# Design review of a minibinder against Rhodothermus ScpB

A phenylalanine at the end of a target helix marked the meeting point of two parts of this site: a largely hydrophobic helical surface and a strand with backbone available for pairing. The target was ScpB, a subunit of the SMC-Scp complex from Rhodothermus, and the binder was a 72-residue miniprotein.

Target sequence: MSFHEENQALMQAVEAVLFVADEPLSASQLVALWREAFDVSITEADVEAAIAALNATYEATGRVFRIYTWAGGYRLATIPSITPLLQLYKKPEKVKLTQPLLETLAIIAYRQPITKPEIDHLRGVDAEHALNRLQELELIQVVGRSDTIGRPLLYGTTQRFLEHFGLPSLQQLPPLPSIEALSADPQIRQEQLRALLDSLDGEHSGTL

Starting binder: MKKKIRFVRDLSDEEFEELVEKYLKNPNDSEEAKRAAIVFAPFFVPVDDDGDVVLVLGSGKFFLPPYYQLLR

Structure prediction before any mutation:
């Protein structure tokens, strides 16, 4: 098989697998799957190159989908500009995160692994309802048990949490604003918080 | 009664400040919880007219991009 034929075969296999996958897949998972299917060693760099070539082809031919880095892996999905049309067709479920739910989710995201008693302490109220609801939404999961008395459950976020927020990993969670930033007058506070929002685009952003 | 769903970037300065004040006012939360919630409110999902976060749940190949990508 020629070099060109091998590259095209890898591109087709990556596209096919990502097309049917229900969740993001890492380069290492694709390498392992390729090895199992064809008994041929490839590298993660080979997979990354195939994905880049696929995306270049999709853009050049005006396709409405791309392969995105998402939640620790790759996912084939439609481009953002077509989302309004798809929302009209699919009518996806809209779920309200009330302030108690959002507060509980935020605590878990930044403090995981964390127990319910610890969450209750940080919130000043019983978090049982919020924990149940967030588990139903598949945004949090049990990740173990604490060594402390009673061995309470430890909670963490899920891959679905990363998918909903478009994060490659937890390392991309925004930094917490300082107490000084939140104590500033409203205009300065707003400028600092909006600047933090801009830094999530992957552009360089200075502290305000 | 139909509530508007908007991205945080599209809020007026007054509306953005009201959202921030909503999260700062919770008397039961520790300082850490308030800081974490404020970050989530501006960055993660659009909000309704009450200032509550709205997730749009999808499946399959339906792209649900990070809210900051939708702000472009």

That phenylalanine, Phe165, lay against binder Phe44, Val45 and Pro66. The binder's first helix ran along target Arg189 to Arg194, its second lay between target Ala106 and Leu176, and its residues 53 to 57 paired with the target backbone from Glu93 to Leu97. All structures and outcomes here are computed predictions, untested by experiment. Each mutant was compared with its parent, the best design at that point.

## V53P

Following V53P, the complex was predicted to be far more stable. Binder Val53, just ahead of the strand, had packed against target Leu97 and formed a backbone hydrogen bond with it. Proline kept the bond and leaned on target Leu102 instead. Its ring may have held the loop in a shape suited to pairing. The edit was carried forward.

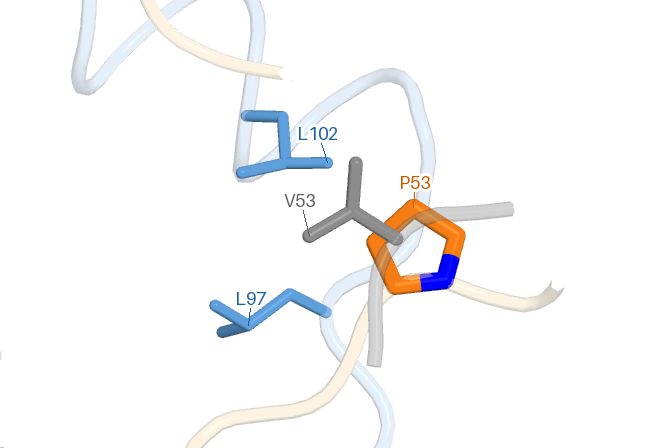
V53P beside target Leu97 and Leu102, with the old side chain in gray, the new one in orange and target residues in blue. Throughout, dashed lines are the polar contacts of just the one model drawn; some don't hold up in repeat predictions, and the text doesn't count them.

## L24E

In our computational screen, L24E was predicted to weaken binding greatly. Leu24, in the binder's first helix, had rested against target Arg189. Glutamate added a salt bridge there, but binder Glu21 lost its own bridge to that arginine. The edit probably just exchanged partners while crowding an acidic helix with more charge. It was dropped.

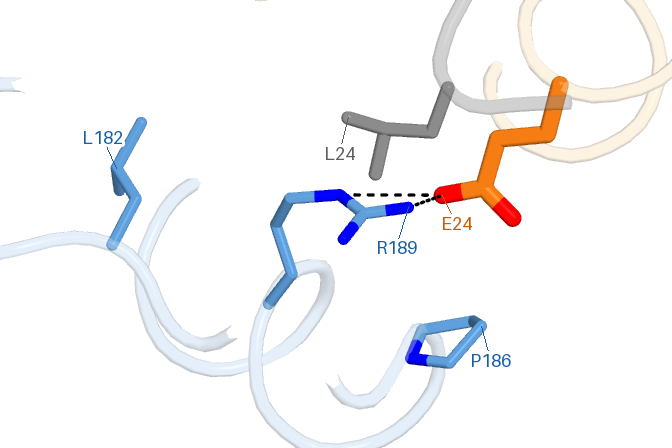
L24E with target Leu182, Pro186 and Arg189.

## F43K

The F43K mutant was modelled as a far looser binder than the parent. Phe43, in the binder's second helix, had sat among target Pro174, Leu196, Leu197 and Leu200, whereas lysine only grazed target Asp201. Losing that hydrophobic packing without a replacement was the likely cost in this parent, which was retained.

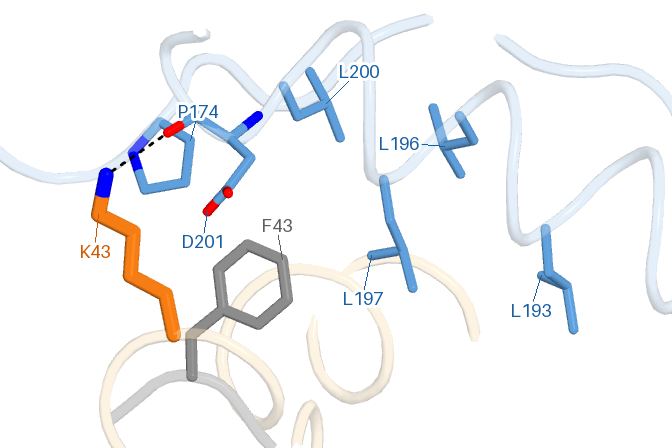
F43K with target Pro174, Leu196, Leu197, Leu200 and Asp201.

## P42L/L57K

With P42L/L57K, the computed complex was more stable. Binder Pro42 had made no lasting target contact, and leucine only brushed target Ile188 and Gln192. Binder Lys57 kept leucine's backbone bond to target Glu93 and its packing against Glu93 and Val95. Removing a proline may have steadied the second helix, and lysine may have suited the nearby acid, but neither edit was tested alone. Both were carried forward.

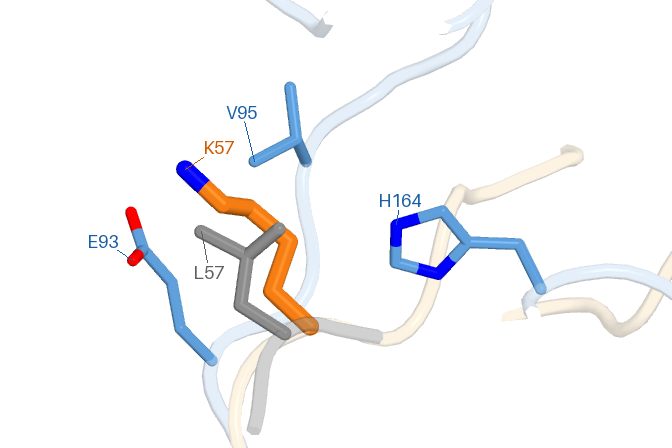
L57K with target Glu93, Val95 and His164.

## F62I

The screen predicted weaker binding for F62I. Phe62, in the binder's long final loop, had only skimmed target Leu86, while isoleucine packed against both Leu86 and Lys90. The added contact did not explain the loss, and phenylalanine stayed.

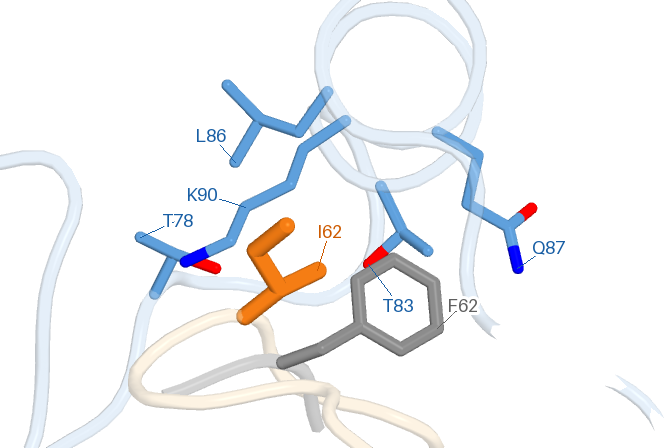
F62I with target Thr83, Leu86, Gln87 and Lys90.

## F16H/F63L

F16H/F63L gave a binder expected to hold far more loosely than the parent. In the first helix, histidine kept Phe16's contact with target Gln192 but lost Ala195. Binder Leu63 packed against target Tyr68, Trp70, Ala77 and Pro80, a region that phenylalanine had touched lightly. The binder also shifted on the target, so the loss could not be assigned to either edit. Neither was kept.

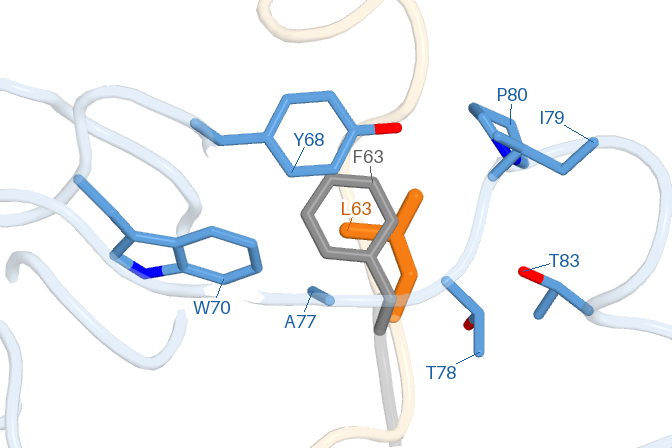
F63L with target Tyr68, Trp70, Ala77, Pro80 and Thr83.

## D29W

After D29W, the modelled complex was much less stable. Asp29, between the binder's helices, had formed a hydrogen bond with target Gln99 and a salt bridge with Arg123, though it lay near the like-charged Glu103. Tryptophan traded these for packing and a hydrogen bond with Glu103. Its bulk probably suited this polar corner poorly, and it was discarded.

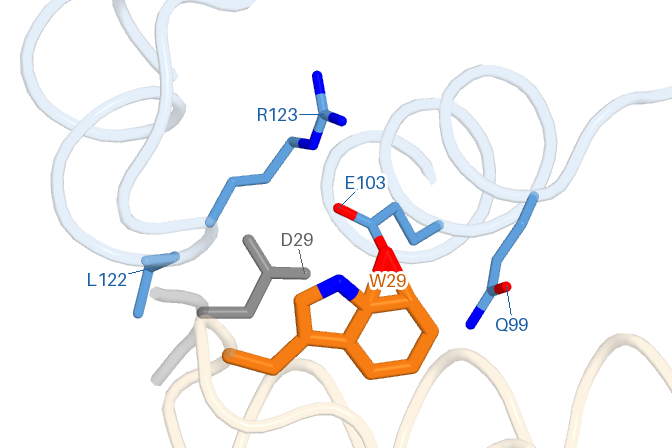
D29W with target Gln99, Glu103, Leu122 and Arg123.

## L55W

In the screen, L55W was predicted to weaken binding sharply. Leu55 reached from the binder's strand into a pocket of target Leu97, Leu137, Leu139, His164 and Phe165. Tryptophan kept those contacts and the backbone bond to target Val95, and it packed against Val95 as binder Lys57 ceased to. The pocket may have been too small to take the larger ring comfortably. Leucine stayed.

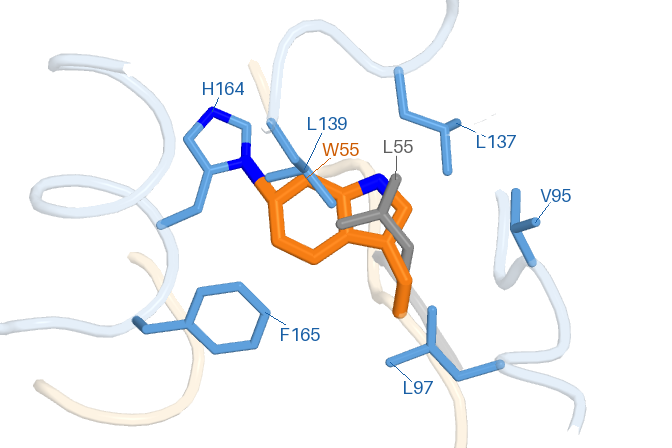
L55W with target Val95, Leu97, Leu137, Leu139, His164 and Phe165.

## A33L

The A33L mutant was computed to bind far more loosely than the parent. Ala33, early in the binder's second helix, had sat against target Ile107. Leucine also reached target Glu103 and Arg123, but binder Asp29 lost its bridge to Arg123 and binder Glu32 its packing against target Leu122. The larger side chain seemingly wedged its neighbours away, and it was rejected.

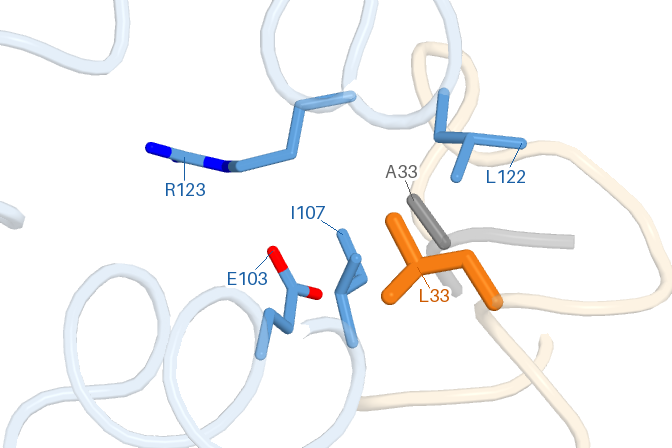
A33L with target Glu103, Ile107, Leu122 and Arg123.

## L24M

Following L24M, the predicted complex was less stable. In this parent, binder Leu24 made only glancing contact with target Gln99, Leu102 and Glu103, while methionine lay against target Leu182. These contacts offered no clear reason for the decline. Leucine was retained.

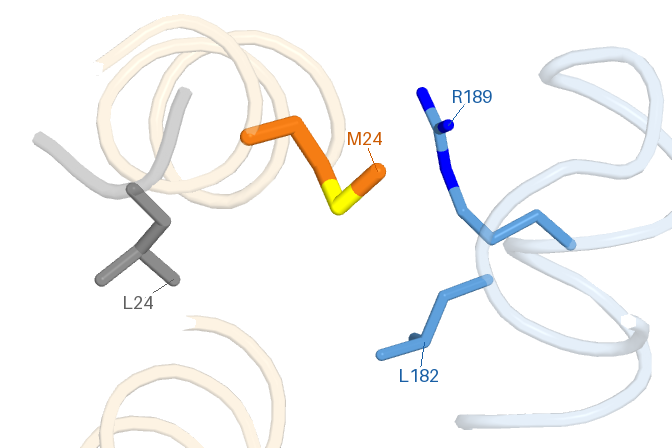
L24M with target Leu182 and Arg189, the old binder laid onto the new pose.

## E32D/F62T

Our screen predicted that E32D/F62T would weaken binding. Binder Glu32 had packed against target Arg111 and Leu122 and formed a salt bridge with the arginine, but the shorter aspartate hardly reached either. Binder Thr62 made only faint contact with target Arg75, Leu76 and Thr78. The lost bridge was a plausible cause, although replacing Phe62 alone had also been unfavorable. Both edits were dropped.

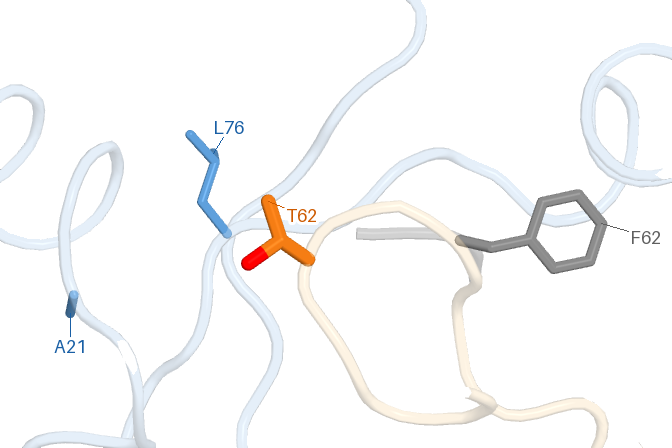
F62T with target Ala21 and Leu76, the old binder laid onto the new pose.

## R35F/A36R

R35F/A36R produced a far looser predicted binder than the parent. Binder Phe35 spread over target Leu176, Pro177, Leu182 and Leu193 but gave up arginine's hydrogen bond to the Pro177 backbone. Binder Ala36 had fitted against target Ala106 and Leu176, and arginine there brought a positive charge close to target Arg111. Binder Ser30 also lost its backbone bond to target Leu122. Crowding and repulsion may both have contributed, and neither edit was kept.

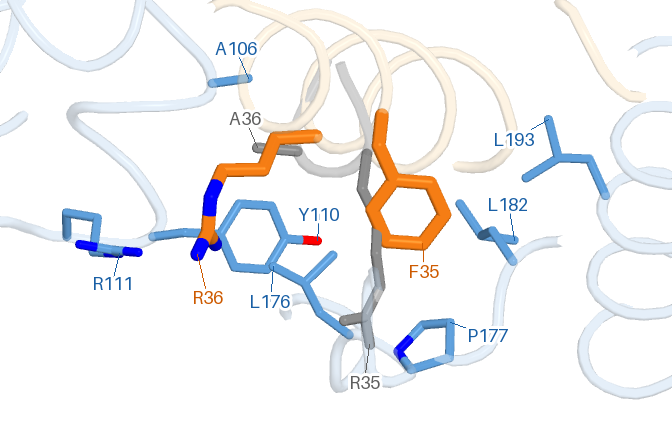
R35F/A36R with target Ala106, Tyr110, Arg111, Leu176, Pro177 and Leu182.

## A33I

With A33I, the complex was computed to be much less stable. Isoleucine kept alanine's contact with target Ile107 and added Glu103 and Leu122, while binder Glu32 stopped packing against target Arg111 and Leu122. Together with A33L, this suggested that the helix needed a small residue here to seat closely. Alanine stayed.

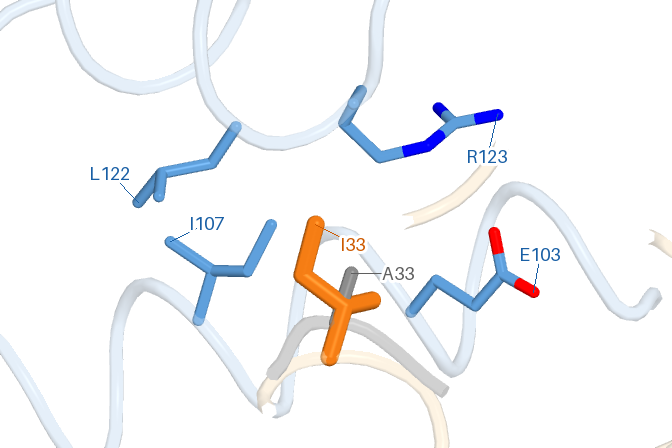
A33I with target Glu103, Ile107, Leu122 and Arg123.

## I5E/E32W/F40M/F44I

The screen predicted much weaker binding for I5E/E32W/F40M/F44I. Binder Glu5 lost isoleucine's contact with target Gln87, and binder Trp32 packed against target Arg111 without the former salt bridge. Binder Met40 stayed against target Ala106 and Phe161 and reached Leu105 and Tyr110, but left Phe165. Binder Ile44 kept phenylalanine's partners and added target Pro174. Lost charge pairing or aromatic packing could have been responsible, and the whole set was discarded.

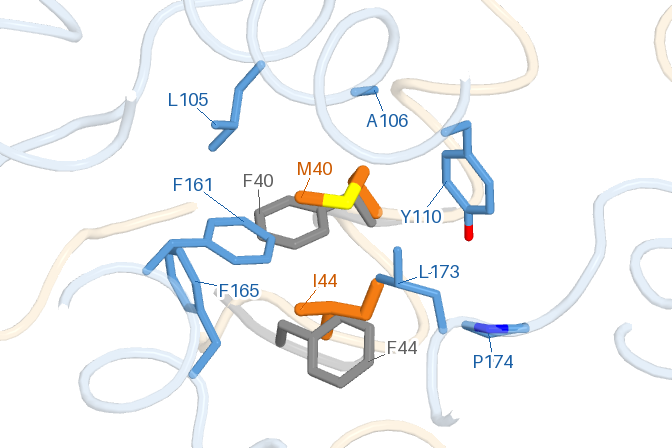
F40M/F44I with target Leu105, Ala106, Tyr110, Phe161, Phe165 and Pro174.

## K2L/R35K/L64F/L70F

The K2L/R35K/L64F/L70F mutant was modelled as binding about as tightly as the parent. Binder Lys35 hydrogen-bonded to the backbone of target Ile179 instead of Pro177, perhaps filling arginine's role. Binder residue 2 moved from target Leu88 to Pro84 and Leu85, and the new phenylalanines in the final loop scarcely met the target. The parent was retained.

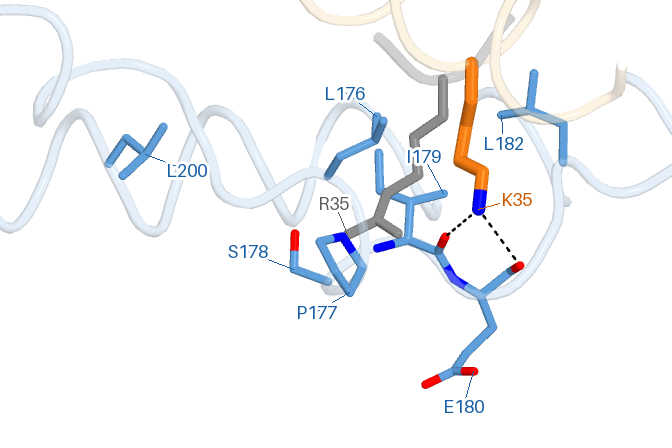
R35K with target Leu176, Pro177, Ile179 and Leu182.

## S12G/V20Q/V39A/F63M

Following S12G/V20Q/V39A/F63M, the predicted complex was far less stable. Binder Ala39 largely lost valine's packing against target Leu176 and Pro177, while binder Met63 settled on target Leu86. Binder positions 12 and 20 had little target contact before or after. Thinner packing under the second helix may have mattered, but the binder also moved, obscuring the cause. None of the edits was kept.

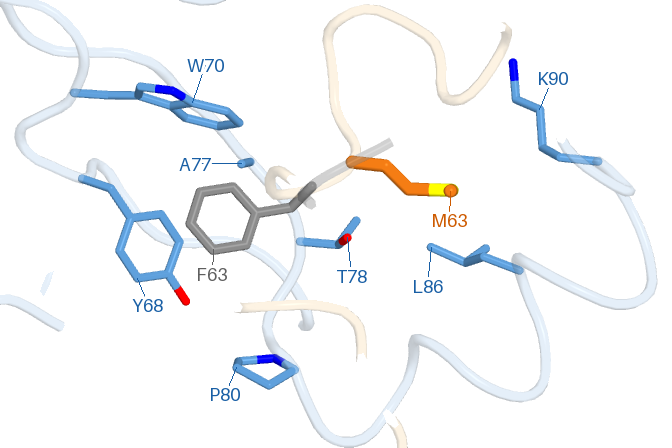
F63M with target Trp70, Thr78, Leu86 and Lys90.

## E31P/K34Y/V39Y/L55I

In our screen, E31P/K34Y/V39Y/L55I was predicted to weaken binding. In the binder's second helix, residue 31 exchanged target Leu200 for Ile179, residue 34 remained peripheral, and Tyr39 added target Leu196. Binder Ile55 kept the strand pairing but no longer reached target Leu137. Binder residues 29, 30 and 32 also lost contacts, possibly disturbed by the adjacent proline. No edit was isolated, and all were dropped.

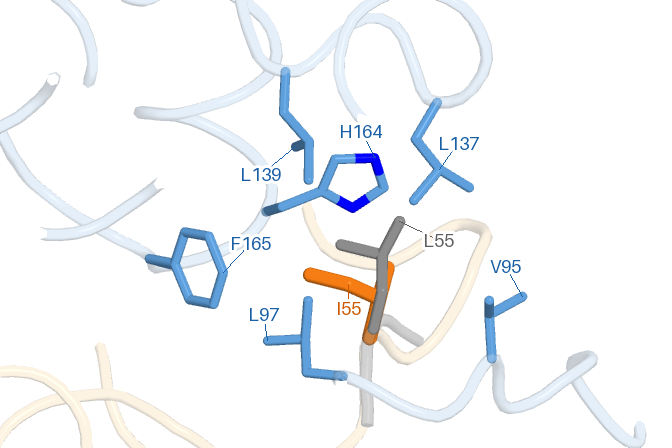
L55I with target Val95, Leu97, Leu137, Leu139, His164 and Phe165.

## D29A/F43K/G60I/Q69K

D29A/F43K/G60I/Q69K yielded a tighter predicted binder than the parent. Binder Ala29 gave up aspartate's bonds to target Gln99 and Arg123 but removed the like charge near Glu103. Where glycine had merely brushed target Arg75, binder Ile60 packed against Trp70, Arg75, Glu163 and His164. Binder residue 69, previously without a lasting contact, paired its backbone with target Thr69.

F43K had been costly alone, but in this parent Phe43 only grazed target Asp185 and Ile188, so there was probably less to lose. Lysine now lay along target Pro174, Leu197 and Leu200 and hydrogen-bonded to the Leu197 backbone. All four edits were carried forward, though none could be credited individually.

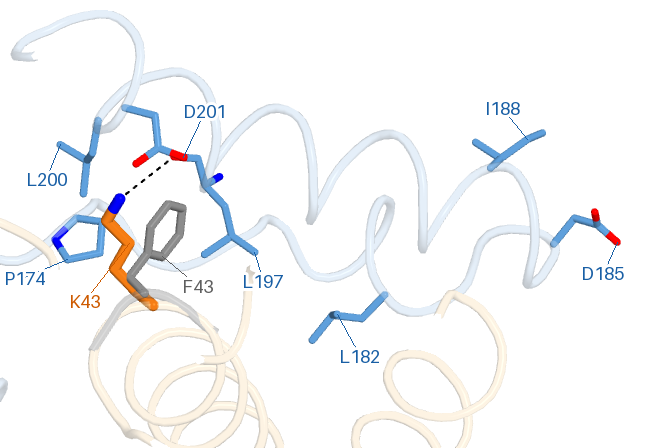
F43K with target Pro174, Asp185, Ile188, Leu197 and Leu200.

## V53P/P42L/L57K/D29A/F43K/G60I/Q69K

The best design overall combined these edits and was predicted to bind far better than the starting binder, with a confidently modelled interface.

Final binder: MKKKIRFVRDLSDEEFEELVEKYLKNPNASEEAKRAAIVFALKFVPVDDDGDPVLVKGSIKFFLPPYYKLLR

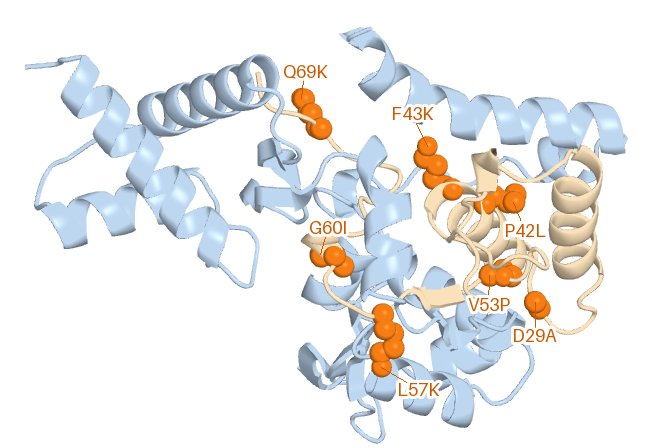
The whole final complex, with the target in pale blue, the binder in pale orange and side chains that differ from the start as orange spheres.

The predictions favored a binder strand paired with target Glu93 to Leu97, entered through proline at position 53, the only edit to give a gain on its own. At binder position 55, leucine suited the pocket beside target Phe165 far better than tryptophan.

Along the binder's second helix, they favored alanine at 33 and probably 36, glutamate at 32 to reach target Arg111, and a long hydrogen-bond donor at 35. Hydrophobic Val39, Phe40 and Phe44 carried much of that helix's packing, and binder Phe16 anchored the first helix, though these were changed only in combinations. Leucine at binder position 24 and phenylalanine at 62 outperformed their replacements. Binder Leu42 and Lys57 were favored as a pair, and Ala29, Lys43, Ile60 and Lys69 as a group.

The models disfavored bulk at binder positions 29, 33 and 55, an added acid at 24, loss of hydrophobic packing at 43, and possibly positive charge beside target Arg111. Extra contacts at an edited position were a poor guide to predicted binding, especially when neighbouring residues lost theirs.